How do you get a pair of helices to hold on to a surface that is only partly greasy? Our site, on the UBX domain of Arabidopsis thaliana plant UBX domain-containing protein 11, mixes nonpolar side chains with amides, hydroxyls and arginines across its strands and loops. A binder that covers such polar groups has to repay them for the water they lose.

Here is the target: KKASDVHLNIRLPDGSSLQEKFSVTSILRMVKDYVNSNQTIGLGAYDLAVPYPRKVYTDQDLDKSLSELRLFDRQALVV

And here is our starting minibinder, 68 residues long: SEREEKLESIESLIKRITDTMSDMRDLYIEMVESGGSFEDYKDKFEGMIETIIILIEMVISLIQELNN

Here is the predicted structure of the unmutated complex.
């Protein structure tokens, strides 16, 4: 793996999206913290997911790296 | 180059769109041939459609970046 950064696209329930670059070594908690800091719609408790093939990431996944979770460049995530 | 990287990303996104559309067509054929109700397949169709929409939006954004 040559590039160490991935661009994630995170779609919020209101249909808006956040885009941000993360290291493949970043843990999923960092992505969730980014969403919490950058959304204005008042999210309650939520999980991030890949919409297809469907995979929901839970609290057990928060300390796993993006590479471990196999999240790649330009990965679509939903709330 | 940054331009070349964006073009490669667009190409990759288009492939992911076409692959997801192919999967959706295959699911449709499965639903018809099995005689199953749409309700049994609805969540998979919705996930595929949502993915395609997001991928198209990413392509549009990258094309707009190339035009600037």
């Amino acid at each position: 793996k040559k590039a160490s950064d991935v661009h994630l696209n995170i779609r919020l329930p209101d249909g808006s999206s956040l885009q941000e670059k993360f290291s493949v070594t970043s843990i999923l908690r960092m992505v969730k913290d980014y969403v919490n800091s950058n959304q204005t719609i008042g999210l309650g408790a939520y999980d991030l997911a890949v919409p297809y093939p469907r995979k929901v990431y839970t609290d057990q996944d928060l300390d796993k790296s993006l590479s471990e979770l196999r999240l790649f460049d330009r990965q679509a995530l939903v709330v | 180059s940054e331009r070349e990287e964006k073009l490669e990303s667009i190409e990759s996104l288009i492939k992911r769109i076409t692959d997801t559309m192919s999967d959706m067509r295959d699911l449709y054929i499965e639903m018809v041939e099995s005689g199953g109700s749409f309700e049994d397949y609805k969540d998979k169709f919705e996930g595929m459609i949502e993915t395609i929409i997001i991928l198209i939006e990413m392509v549009i954004s990258l094309i707009q970046e190339l035009n600037n």

All the structures and outcomes we'll discuss are computed; none has been measured.

At the start, binder helix 1 sets T20 and D23 against target Y52, while R16 reaches the backbone of target R74. On helix 2, M48 also meets Y52, E57 pairs with target R11, and I54, M58 and L62 together cover target N9, R11, R74 and A76. Each mutant is made from the best design so far, which we'll call the parent.

## Mutant 1

Binding-wise, the D23Y, L62V mutant is predicted to be severely impaired. In the parent, D23 on helix 1 hydrogen-bonds to target Y52, and L62 on helix 2 rests against target R74. Tyrosine may crowd the first spot and valine may fall short at the second, but the mutant can't be placed reliably, so we can't assign blame.

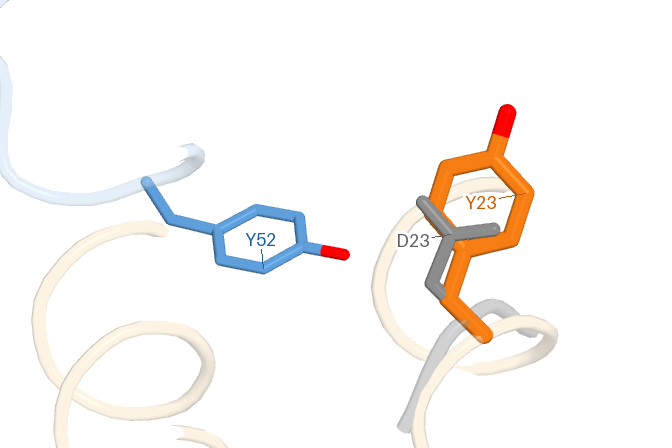
Here is D23Y beside target Y52, with the old side chain gray, the new one orange and the target's residues blue. Only one of the repeated predictions is pictured each time, with dashes for its possible hydrogen bonds; some don't hold up in repeat predictions, and the text doesn't count them.

## Mutant 2

For S22N, R25T and M58F, the predicted binding outlook is negative. Positions 22 and 25 on helix 1 make no lasting target contact, before or after. On helix 2, phenylalanine 58 keeps methionine's contacts with target N9 and R74, leaves A76 and spreads onto H7, L8 and Q19. Touching more of the target, then, need not make a better design.

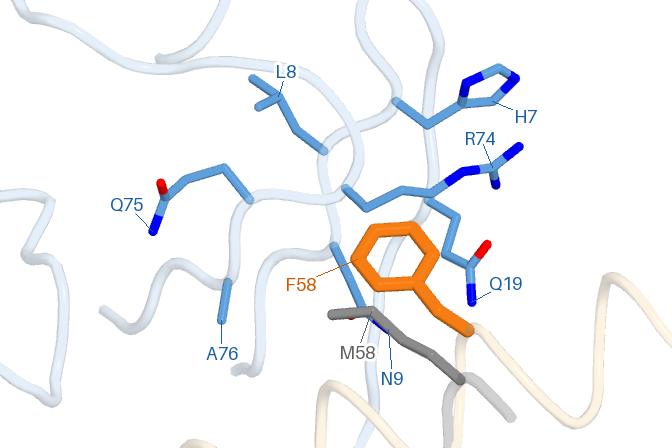
We see M58F among target H7, L8, N9, Q19, R74 and A76.

## Mutant 3

With K44L, M58S and S61T, all on helix 2, computed affinity improves over the parent. Serine 58 trades methionine's packing for a hydrogen bond to target N9. Position 61, previously unengaged, now hydrogen-bonds to target Q19 and lies against it, while 44 stays out of the interface. Elsewhere, binder L13 picks up target R74, and R16 reaches the backbone of target D73.

Small hydroxyl side chains plausibly suit the amides on these strands, though no mutation is tested alone. We carry all three forward.

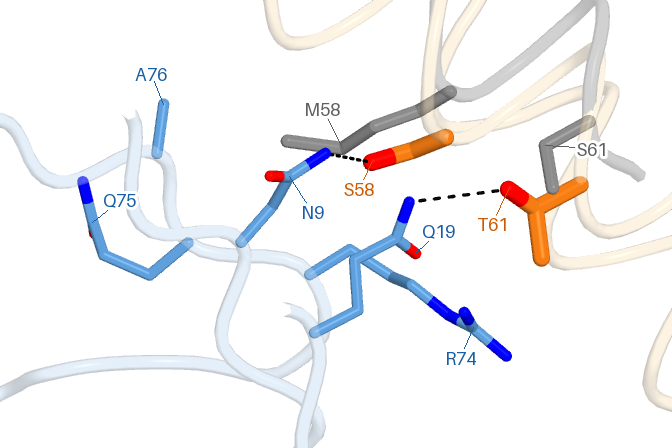
M58S and S61T appear with target N9, Q19, R74 and A76.

## Mutant 4

The modeled complex suggests that E57L greatly loosens binding. The parent's glutamate, on helix 2, forms a salt bridge with target R11 and a hydrogen bond with S17. Leucine can do neither, which may be why no dependable binding arrangement emerges.

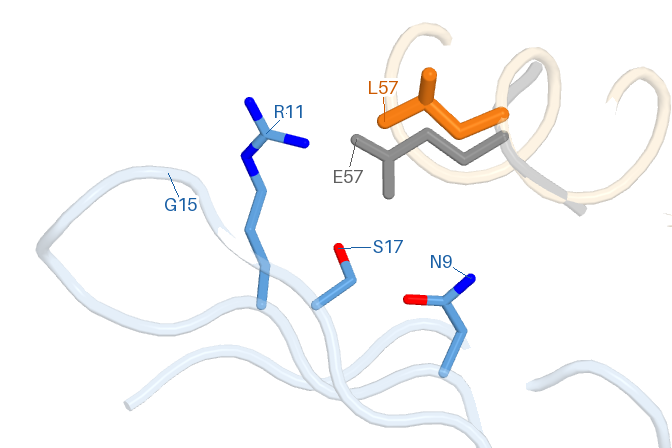
This is E57L near target N9, R11, G15 and S17.

## Mutant 5

With L55Y in place, predicted binding is stronger than the parent's. Leucine 55 on helix 2 only grazes target R74, whereas tyrosine settles against A76. The longer aromatic side chain probably covers that small nonpolar residue well enough to outweigh a lost hydrogen bond between the binder's I54 backbone and target N9. This becomes the parent.

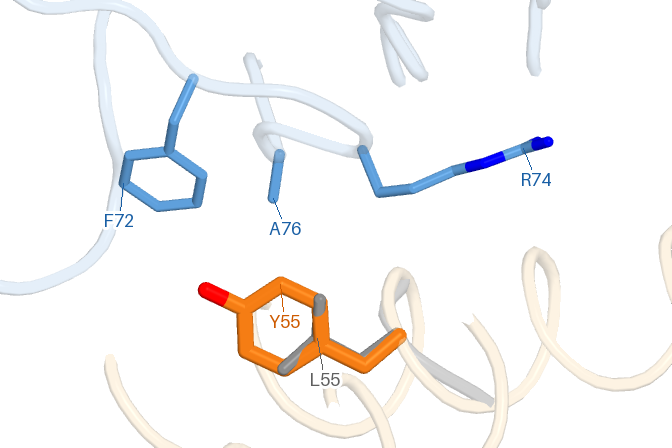
L55Y is shown with target F72, R74 and A76.

## Mutant 6

So here's the deal with S34K and T61S: this mutant is expected to bind worse. Position 34 on helix 1 stays clear of the target. Serine 61 keeps the hydrogen bond to target Q19 but loses the packing, suggesting that threonine's methyl group is useful. However, binder T20 also slips off target Y52, and we can't separate the mutations.

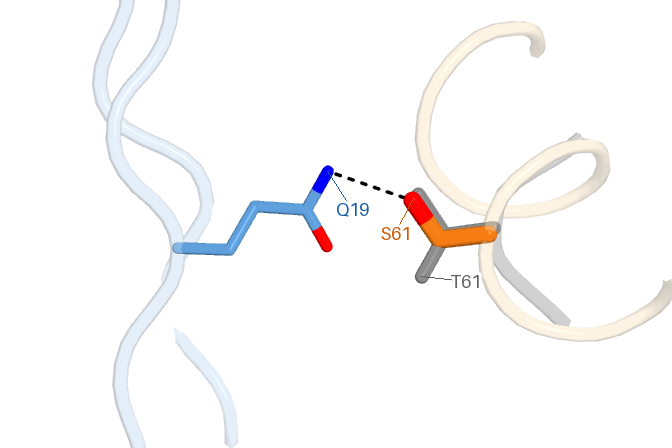
Here we have T61S next to target Q19.

## Mutant 7

Predicted binding is impaired for E57D with S58M. The shorter aspartate forms a salt bridge with target R11 but gives up glutamate's hydrogen bond to S17. Next door on helix 2, methionine lies against target N9 and R74 without serine's hydrogen bond to N9. Either lost polar interaction could account for the decline.

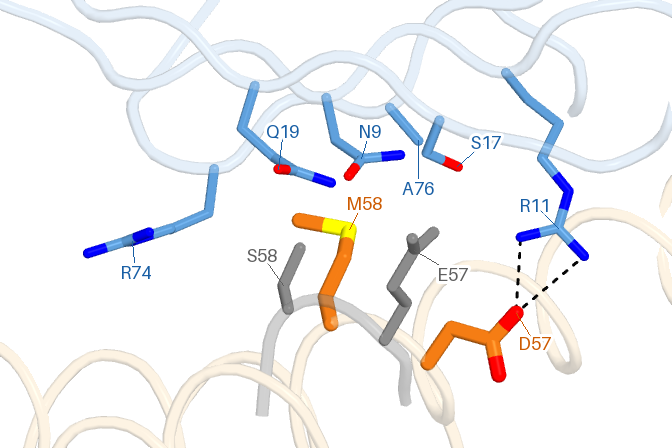
E57D and S58M are drawn with target N9, R11, S17 and R74.

## Mutant 8

The computed outlook for E57H is strongly negative. Histidine merely brushes target G15 and S17, where glutamate hydrogen-bonds to S17. Binder L13 and T20 also lose their packing, and T61 its hydrogen bond. Together with the leucine and aspartate results, this suggests that position 57 needs both glutamate's charge and its reach.

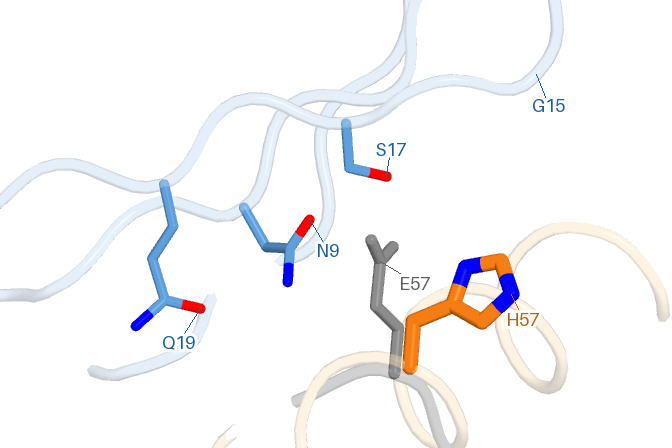
We see E57H with target N9, G15, S17 and Q19.

## Mutant 9

For R16M, D23V and Y55F, predicted affinity declines steeply. In the parent, R16 hydrogen-bonds to the backbone of target D73 and R74, D23 bonds to target Y52, and Y55 rests on target A76. Every mutation strips away a polar group, but without a trustworthy placement we can't say which loss matters.

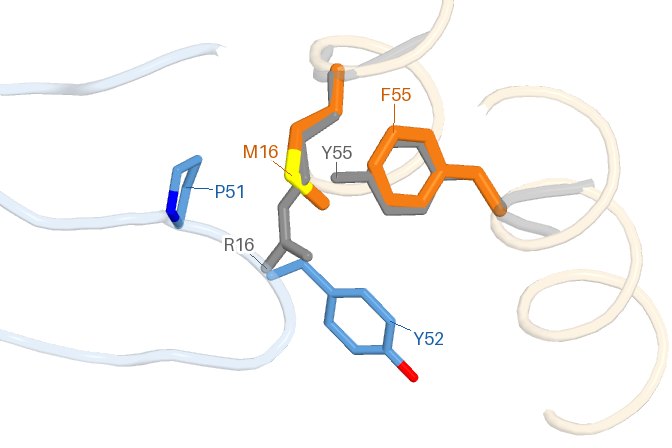
R16M and Y55F appear with target P51 and Y52, the old binder overlaid on the new pose.

## Mutant 10

Modeling suggests that R16H alone loosens binding drastically. Arginine extends from helix 1 to lie against target F72 and hydrogen-bond to the loop backbone at D73 and R74. Histidine, shorter and mostly neutral, presumably can't do that job, and the complex has no convincing geometry.

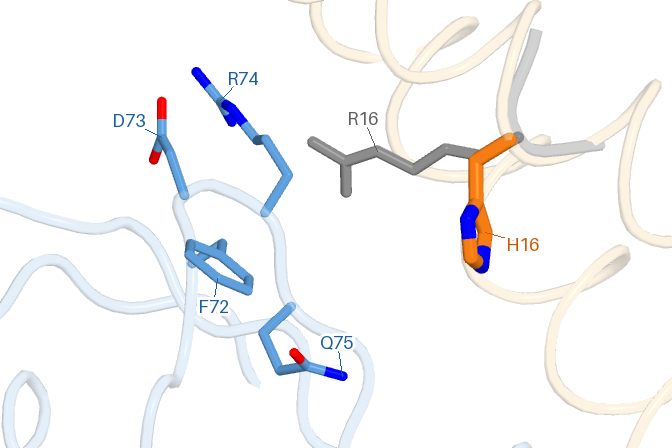
This is R16H beside target F72, D73, R74 and Q75.

## Mutant 11

With L7I and L44E, binding is predicted to be weaker than the parent's. Position 7 on helix 1 remains outside the interface, while glutamate 44 on helix 2 newly touches target Y52. Meanwhile, binder R16 loses its hydrogen bond to target R74, and T61 its bond to target Q19. The local contacts don't explain these distant losses.

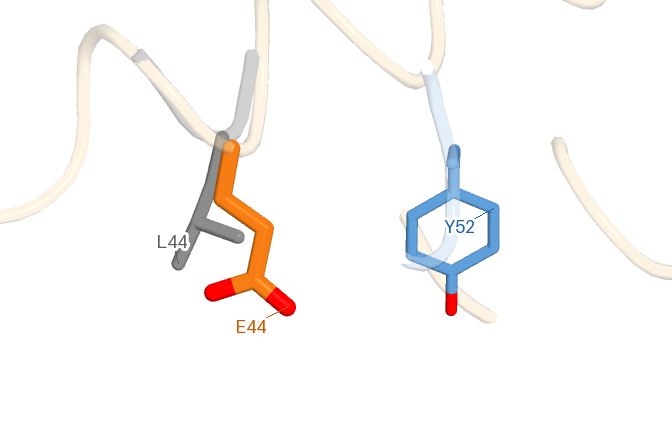
L44E is shown alongside target Y52.

## Mutant 12

Here's the story with G47W, T51W and Y55D: we expect far worse binding. Along the parent's helix 2, G47 skims target P51 and Y52, T51 hydrogen-bonds to the Y52 backbone, and Y55 covers target A76. The tryptophans may not fit, and aspartate puts charge by a nonpolar spot. Those remain guesses, since the mutant finds no reliable position.

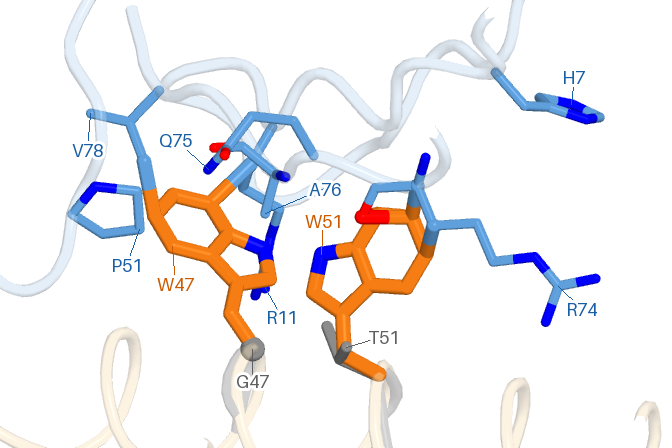
G47W and T51W appear with target residues including R11, P51 and V78, the old binder superimposed on the new pose.

## Mutant 13

In binding terms, the E50F, Y55Q, S58N mutant is modeled as impaired. On helix 2, position 50 abandons target V78 and its salt bridge with R11 to touch P51. Glutamine 55 leaves target A76 and hydrogen-bonds to the R74 backbone, as does asparagine 58, which still bonds to N9. Binder R16 loses its own hold on that backbone and on F72, so the new amides may be competing with it.

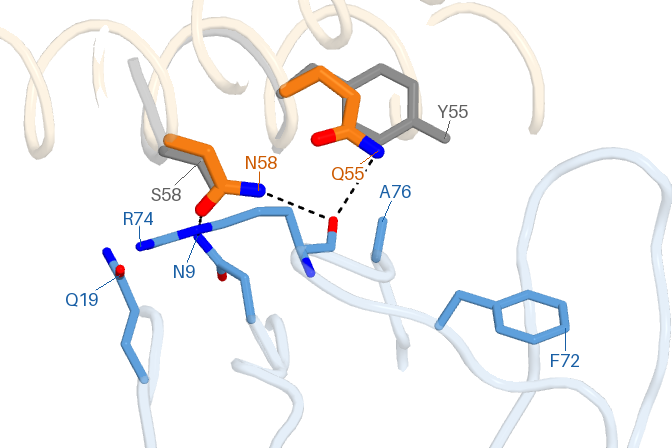
Here are Y55Q and S58N with target N9, F72, R74 and A76.

## Mutant 14

For E50L and S58T, the predicted outlook is unfavorable. Leucine still lies against target R11 and V78 but can't form the salt bridge. Threonine keeps the hydrogen bond to target N9 and adds contact with R74, yet neighboring binder residues E57 and T61 lose their hydrogen bonds. The missing charge or the extra bulk could be responsible.

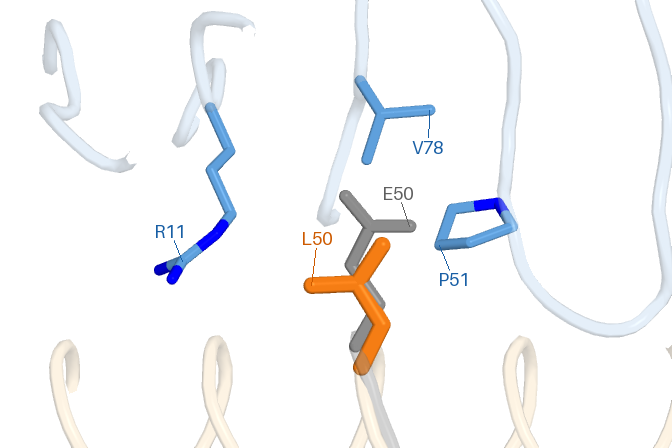
We see E50L near target R11, P51 and V78.

## Mutant 15

With T20I and E46D, computed affinity shows no real departure from the parent. Isoleucine on helix 1 leans on target Y52 just as threonine does, and position 46 on helix 2 stays unengaged. Binder R16 loses its hydrogen bond to target R74, for no obvious reason. We keep neither mutation here.

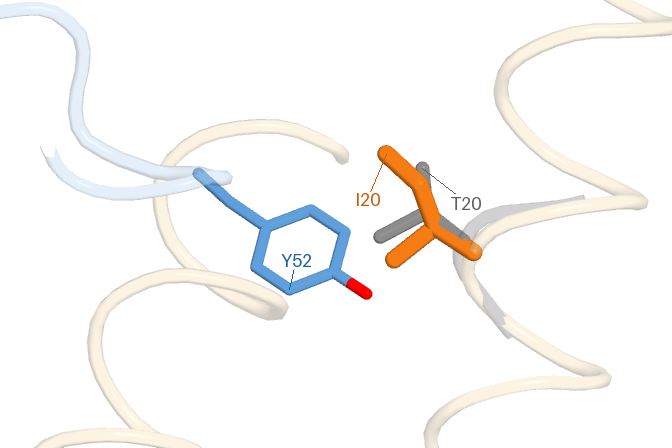
T20I is drawn beside target Y52.

## Mutant 16

The model suggests that L13W sharply loosens binding. Leucine 13 on helix 1 nestles against target R74. Tryptophan is nonpolar too, but probably too large for that space, although the mutant's placement is too uncertain to confirm a clash.

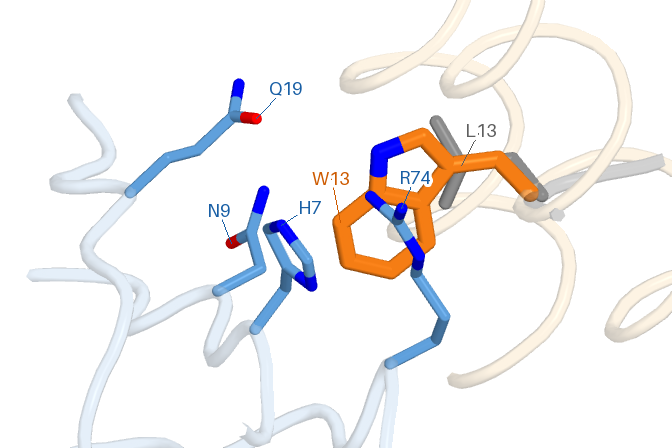
L13W appears with target H7, N9, Q19 and R74, the old binder laid over the new pose.

## Mutant 17

With T20I and I53E in place, predicted binding is stronger than the parent's. Position 20 again keeps its contact with target Y52. On helix 2, isoleucine 53 hardly reaches target R11, whereas glutamate forms a salt bridge with it. That charge pair is the tempting explanation, since T20I brings no gain alongside E46D, but neither mutation is tested alone. We keep both.

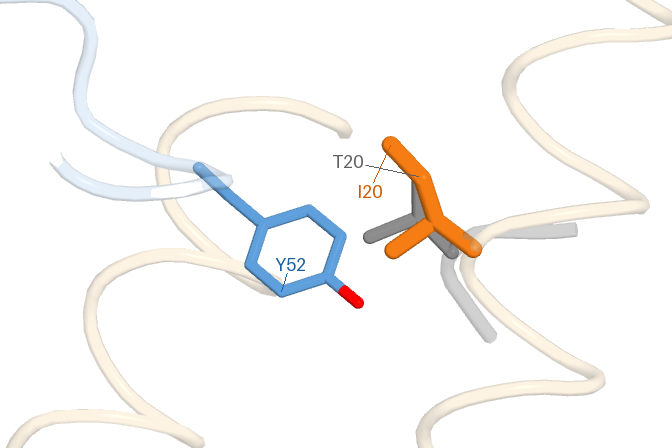
This view shows T20I with target Y52.

## What the target asks for

That last mutant is our best overall. It carries T20I, K44L, I53E, L55Y, M58S and S61T, has a confidently modeled interface, and is predicted to bind far better than the starting design.

Its sequence is: SEREEKLESIESLIKRITDIMSDMRDLYIEMVESGGSFEDYKDLFEGMIETIEIYIESVITLIQELNN

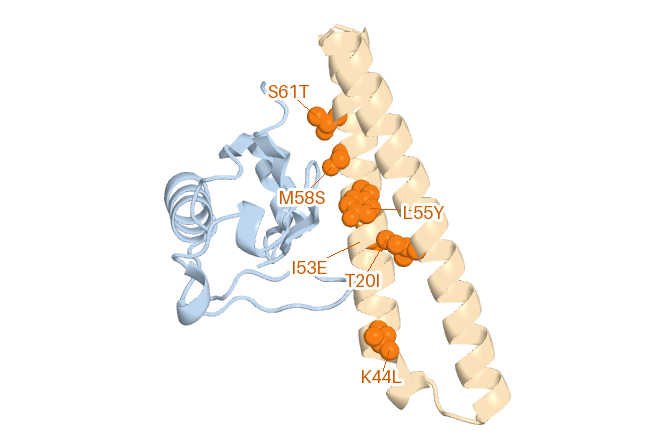
Here is the whole final complex, target pale blue and binder pale orange, with side chains that differ from the start as orange spheres.

So what do the predictions favor? On binder helix 1, they favor arginine at 16 for the backbone of target D73 and R74, and leucine at 13 against R74. Around target Y52, they favor keeping D23 and M48, with isoleucine or threonine at 20.

On helix 2, they favor glutamates at 50, 53 and 57 around target R11, with 57 also reaching S17. Small hydroxyl side chains appear to suit the target's amides: serine at 58 for N9, threonine at 61 for Q19. Packing comes from I54 and Y55 over target A76, and from L62 against R74.

The predictions argue against replacing R16 or E57, or putting tryptophan at 13. More tentatively, because those mutations come in combinations, they discourage bulk at 47, 51 and 58, and removing the acid at 23 or 50. Above all, they favor giving this target's polar groups partners of matching length and chemistry, while preserving the hydrogen bonds around them.